# Side-chain variation in a minibinder against a DUF11 domain-containing protein

The target is a DUF11 domain-containing protein from Halobacteria.

Target sequence: MVANETPLVFSHEYATQATYSGTRIVVDVTAENDGLESITPEVPVPQVVCTFLDKDGETLHQSGLKLKKSIAAGETITLEFTLAVDVDDVTRYELRSEWVEE

Starting binder sequence: QRRLPFWLRIIYDMGDNNVIVIAYDRRTGRELAEFIFMLEGRGRRSIDSRTIARRATRRTLRRLQ

In silico complex, binder last:
Amino acid sequence: MVANETPLVFSHEYATQATYSGTRIVVDVTAENDGLESITPEVPVPQVVCTFLDKDGETLHQSGLKLKKSIAAGETITLEFTLAVDVDDVTRYELRSEWVEE
Amino acid sequence: QRRLPFWLRIIYDMGDNNVIVIAYDRRTGRELAEFIFMLEGRGRRSIDSRTIARRATRRTLRRLQ
């Protein structure tokens, strides 16, 4: 049970796309650094995680994006998460951020 | 202290077009509260997690009194 560990604040939108090969979910994220200091891509590395869930809150898929550049205080960046496999049961998603040691 | 005694999980429900916020006790991990915020609109929505978090925090603090 991990809280949102960084000062990133998310504004986002989603779309489902019907393709000839199936349904695709796209989550477009705008992340703003609401802190007073830069977020740097040095250990610990900031990562944004998108968790796709079913209607009962069970995790179906999870994707992480490690940030590669510094984000100044008040700066925004954009990220995109896409799911194209096993989407039929996906009804919810969660965004959070964490610090990782790798 | 400055740190709240709970933390929030914010879940976006695409089917019902709402936001589910769950507060967890920071020490024990137990669920303290669950809130559902309905989104209004005509299709895609942008939502500010800061606004949702502030609302849920205020309500959670009231429940802990």

All structures and changes in binding described here are computational predictions rather than laboratory measurements.

Step 1. The binder loop mutation R44N leaves predicted affinity essentially unchanged. Arg44 forms a salt bridge with target Glu13, whereas the shorter, neutral asparagine makes no lasting contact. The bridge therefore appears dispensable, and the starting design remains the current lead.

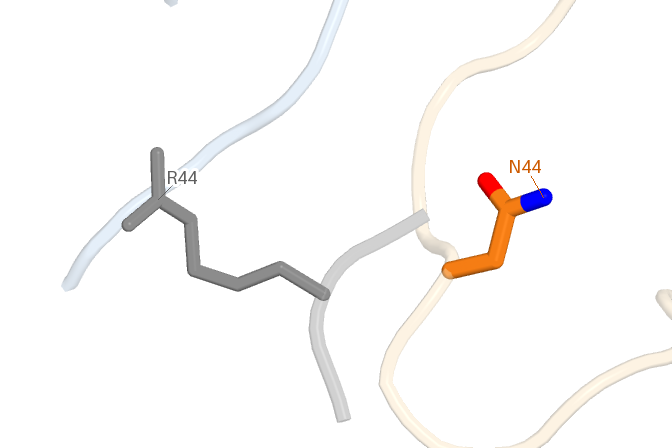
R44N, with the old binder laid onto the new pose, the old side chain gray and the new one orange; target residues, otherwise blue, are too distant to be drawn. Throughout, dashed lines are the polar contacts of just the one model drawn; the description keeps to bonds found in a majority of the models.

Step 2. Predicted affinity falls when M14L is combined with R50S. In the current lead, loop residue Met14 nestles against target Tyr14 and the stretch from Val90 to Tyr93, while helix residue Arg50 forms salt bridges with target Glu32 and Asp34. The variant cannot be placed reliably, and either leucine's branched shape or the lost charge could be responsible.

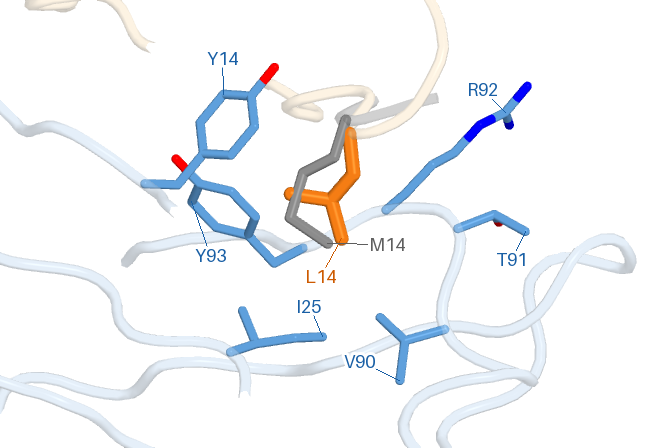
M14L beside target Tyr14, Ile25 and Val90 to Tyr93.

Step 3. M14Q alone causes a large decrease in predicted affinity, and no dependable binding geometry emerges. Glutamine is about as long as methionine but ends in a polar amide, which suggests that the site around target Tyr14 and Tyr93 needs a nonpolar occupant.

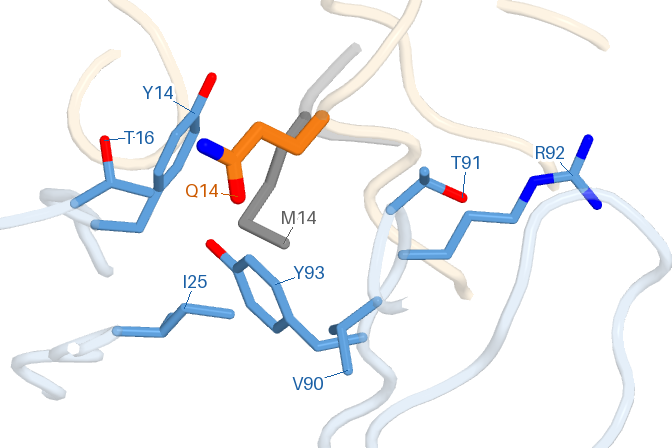
M14Q laid onto the earlier design's pose, near target Tyr14, Thr16, Ile25 and Tyr93.

Step 4. With D13E and I20F, on the binder's first and second strands, predicted affinity decreases. Both original residues lie against target Arg92, and Asp13 also forms a salt bridge with it. The larger replacements may crowd this arginine, but the variant's placement is uncertain and their effects cannot be separated.

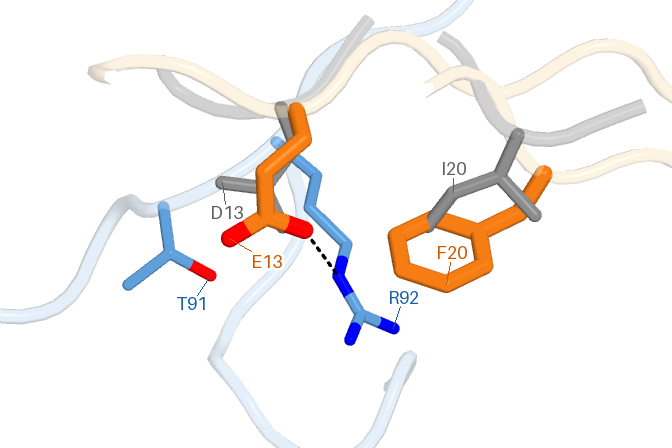
D13E and I20F with target Thr91 and Arg92.

Step 5. Y12E together with I47V leaves predicted affinity about level. On the binder's first strand, Glu12 keeps the tyrosine's packing and backbone hydrogen bond with target Tyr93, while trading contact with target His12 for Tyr14. In the binder loop, Val47 still rests on His12 and adds a backbone hydrogen bond to it. Neither mutation is retained.

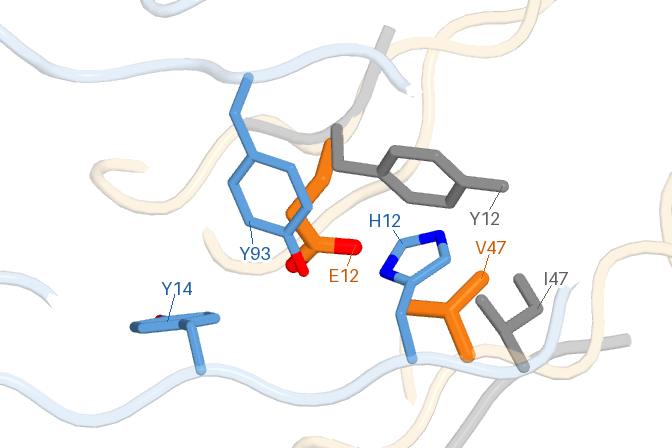
Y12E and I47V with target His12, Tyr14 and Tyr93.

Step 6. I10E and S46R bring a large rise in predicted affinity. Binder strand position 10 stays at the fringe of the interface. In the loop, however, Ser46 only grazed the target, whereas Arg46 lies along target Ser11, His12 and Glu13, hydrogen-bonds to Ser11 and Thr30, and forms a salt bridge with Glu13. Binder Ile47 also gains a backbone hydrogen bond with His12. The contacts point to the arginine, although this step does not isolate it. Both mutations enter the current lead.

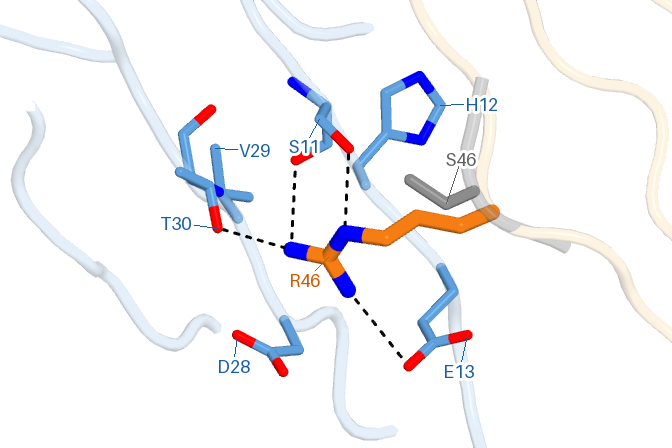
S46R with target Ser11 to Glu13 and Asp28 to Thr30.

Step 7. With R46L, predicted affinity falls sharply, and the binder has no well-defined position on the target. A leucine side chain can supply neither the hydrogen bonds to target Ser11 and Thr30 nor a charge to complement Glu13, so it seems poorly matched to this polar surface.

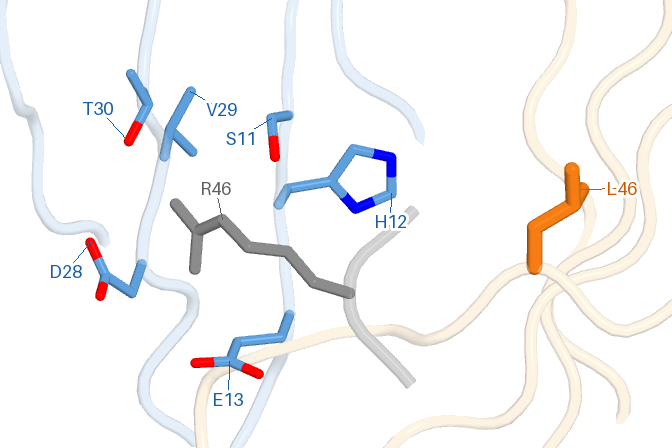
R46L laid onto the earlier design's pose, near target Ser11, His12, Glu13 and Thr30.

Step 8. Pairing M14E with I47V greatly decreases predicted affinity. The modelled complex is too uncertain to yield new contacts. Valine, which faces target His12, was tolerated in step 5, so the likelier cause is a charge placed where binder Met14 meets target Tyr14 and Tyr93.

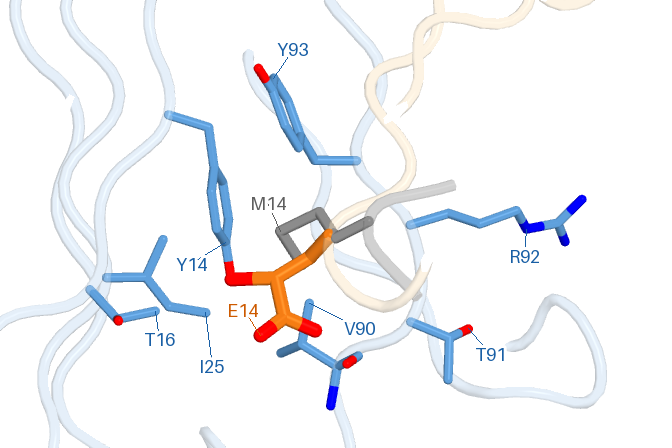
M14E among target Tyr14, Thr16, Ile25 and Val90 to Tyr93.

Step 9. When M14E is instead paired with I20V, predicted affinity again falls steeply, with no reliable bound arrangement. Binder Ile20 only brushes target Arg92 in the current lead, so shortening it probably matters little. The shared glutamate is the more plausible cause, consistent with the glutamine result.

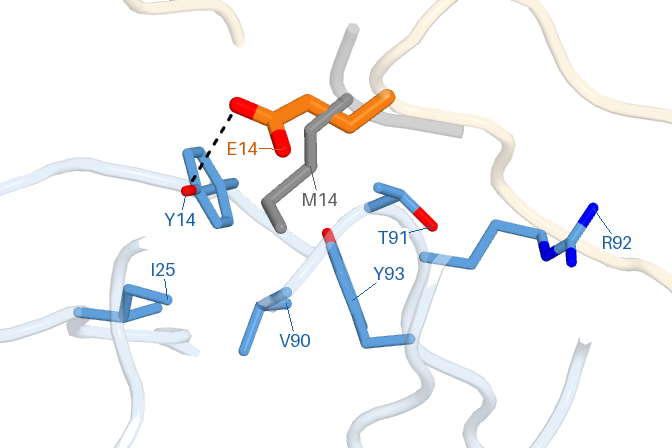
M14E with target Tyr14, Ile25 and Val90 to Tyr93.

Step 10. R46N produces a large fall in predicted affinity. Asparagine scarcely reaches target Ser11, His12 and Glu13, and the arginine's hydrogen bonds and salt bridge disappear. Binder Met14 also loses contact with target Arg92. Polarity alone thus seems insufficient at position 46, where arginine offers both reach and positive charge.

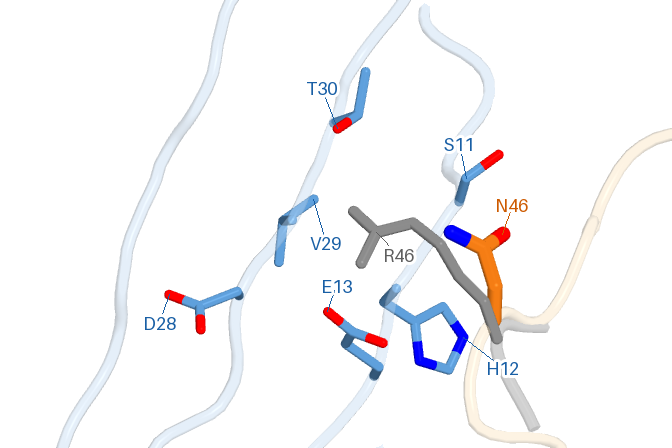
R46N facing target Ser11, His12, Glu13 and Thr30.

Step 11. Predicted affinity decreases strongly with D13I and R50V. Binder Ile13 still touches target Arg92, and Val50 rests on target Val9, but the salt bridges to target Arg92, Glu32 and Asp34 are gone. Packing also shifts around binder Tyr12 and Met14. Nonpolar contact apparently cannot replace the charge pairing, though each mutation's share is unknown.

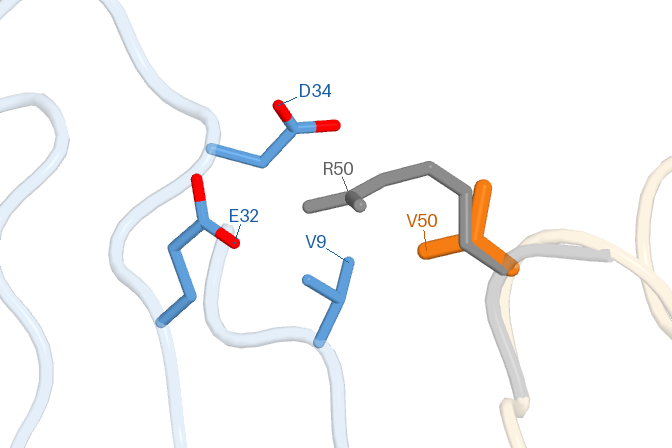
R50V with target Val9, Glu32 and Asp34.

Step 12. S49W, in the binder's helix, decreases predicted affinity. Tryptophan preserves serine's packing and backbone hydrogen bond with target Phe10, extends to target His12, Glu94 and Leu95, and hydrogen-bonds to His12. Elsewhere, binder Met14 loses touch with target Val90. These mostly added contacts do not explain the decline.

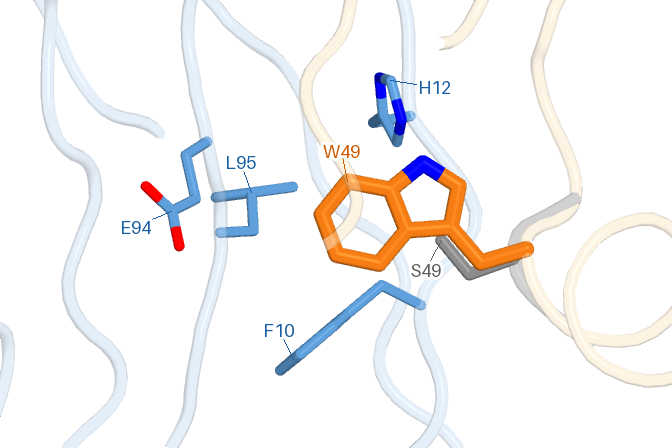
S49W with target Phe10, His12, Glu94 and Leu95.

Step 13. Predicted affinity holds roughly steady with E10L and G15N. Binder Leu10, like the glutamate, only skims target Glu94 and Leu95. In the binder loop, Asn15 meets target Thr91 more fully than glycine did, and Met14 reaches target Ile25. The acid at position 10 therefore looks inessential, and the current lead is kept.

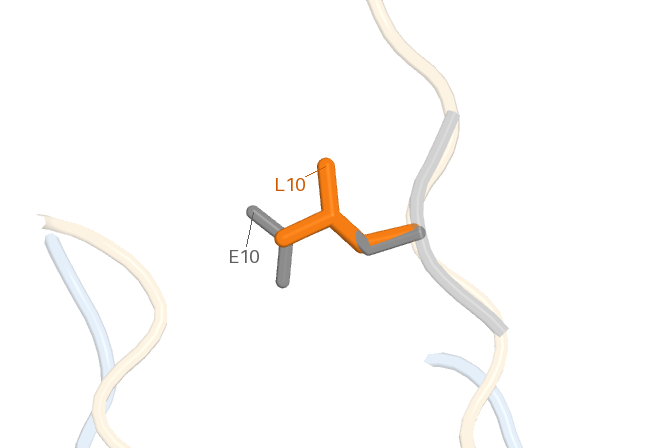
E10L, with no target residue near enough to be drawn.

Step 14. M14L with R46S makes predicted affinity fall markedly, leaving no trustworthy model of the complex. Restoring serine removes the side chain that engaged target Ser11, Glu13 and Thr30, which could suffice to explain the loss. As in step 2, the effect of leucine at binder position 14 is not isolated.

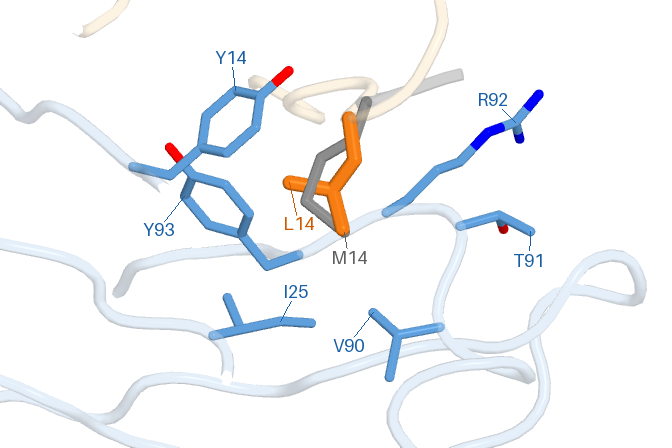
M14L among target Tyr14, Ile25 and Val90 to Tyr93.

Step 15. With I47V alone, predicted affinity increases. Valine retains isoleucine's packing and backbone hydrogen bond with target His12, and its backbone now also bonds to target Ser11. Binder Arg45 gains packing and a hydrogen bond with target Tyr14, while Met14 exchanges target Val90 for Ile25. The smaller side chain may let the loop settle more closely, a benefit perhaps masked earlier by the accompanying mutations. This variant becomes the current lead.

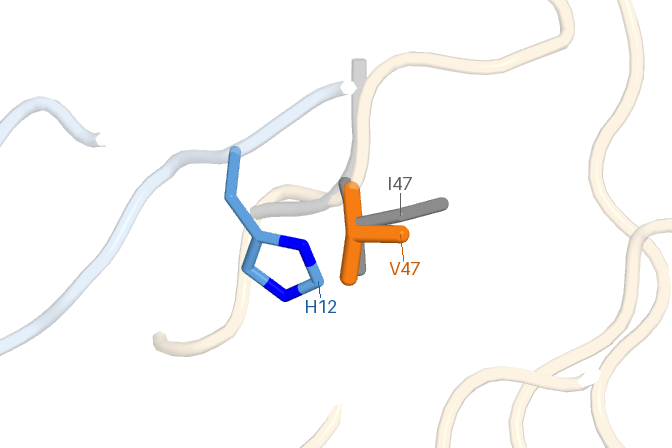
I47V beside target His12.

Step 16. W7Y and E10R, both on the binder's first strand, greatly decrease predicted affinity. Trp7 covers target Met1, Val2 and Ala3, whereas the smaller tyrosine misses Ala3. Binder Arg10 gains a salt bridge with target Glu5, and binder Ile11 and Ile20 gain contact with target Leu53 and Arg92, respectively. Reduced aromatic coverage or the charge reversal may outweigh these gains, but the contacts do not settle the cause.

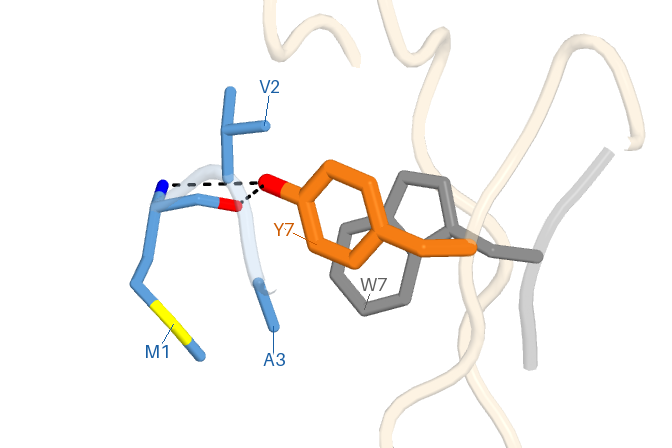
W7Y with target Met1, Val2 and Ala3.

Step 17. Predicted affinity falls steeply with M14D and R46H, and the binding geometry is unresolved. Aspartate brings a short, charged side chain to methionine's largely nonpolar site, while histidine is shorter than arginine and mostly neutral, making it an unlikely substitute opposite target Glu13. Either mutation could account for the loss.

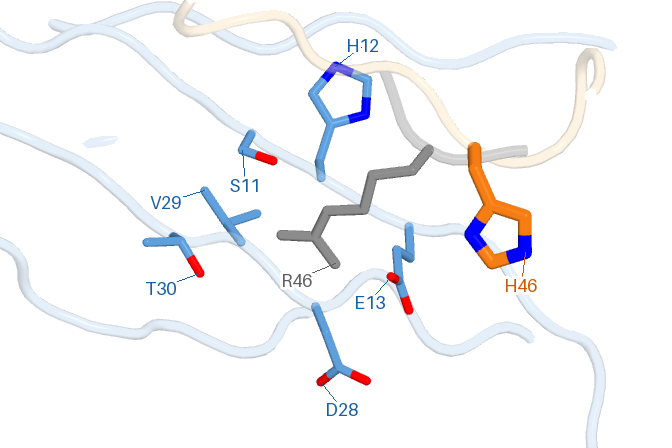
R46H with target Ser11 to Glu13 and Asp28 to Thr30.

The best design overall is that of step 15, which carries I10E, S46R and I47V. Its interface is confidently modelled, and its predicted affinity is far above that of the starting design.

Final binder sequence: QRRLPFWLREIYDMGDNNVIVIAYDRRTGRELAEFIFMLEGRGRRRVDSRTIARRATRRTLRRLQ

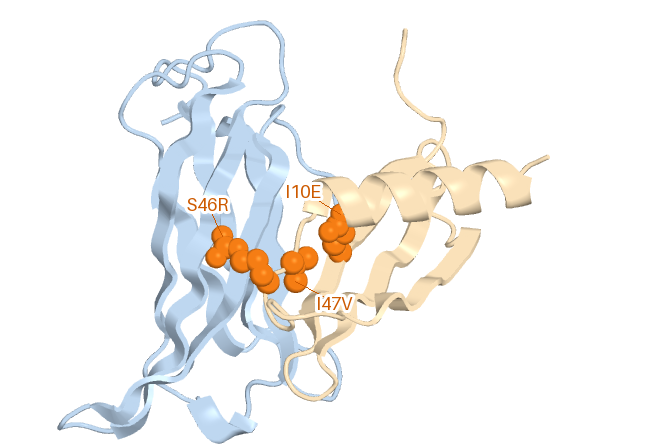
The whole final complex, with the target pale blue, the binder pale orange and the side chains that differ from the start as orange spheres.

The predictions favor a binder that pairs its backbone with two target segments: binder positions 12 and 14 with target Tyr93 and Thr91, and positions 47 and 49 with target His12 and Phe10. The clearest side-chain preferences are for flexible, nonpolar methionine at position 14, against target Tyr14, Ile25 and Tyr93, and long, positive arginine at position 46, reaching target Ser11, Glu13 and Thr30. Valine is preferred to isoleucine at 47, and serine to tryptophan at 49.

On the weaker evidence of paired mutations, the predictions also favor binder Asp13 opposite target Arg92, Arg50 opposite target Glu32 and Asp34, and Trp7 over the target's N-terminus. Binder Arg9 pairs with target Glu94 but is never varied, while binder positions 10, 12, 15 and 44 tolerate some change. The changes to avoid are polar or acidic residues at 14, shorter neutral residues at 46, tryptophan's bulk at 49, and joint removal of the charges at 13 and 50.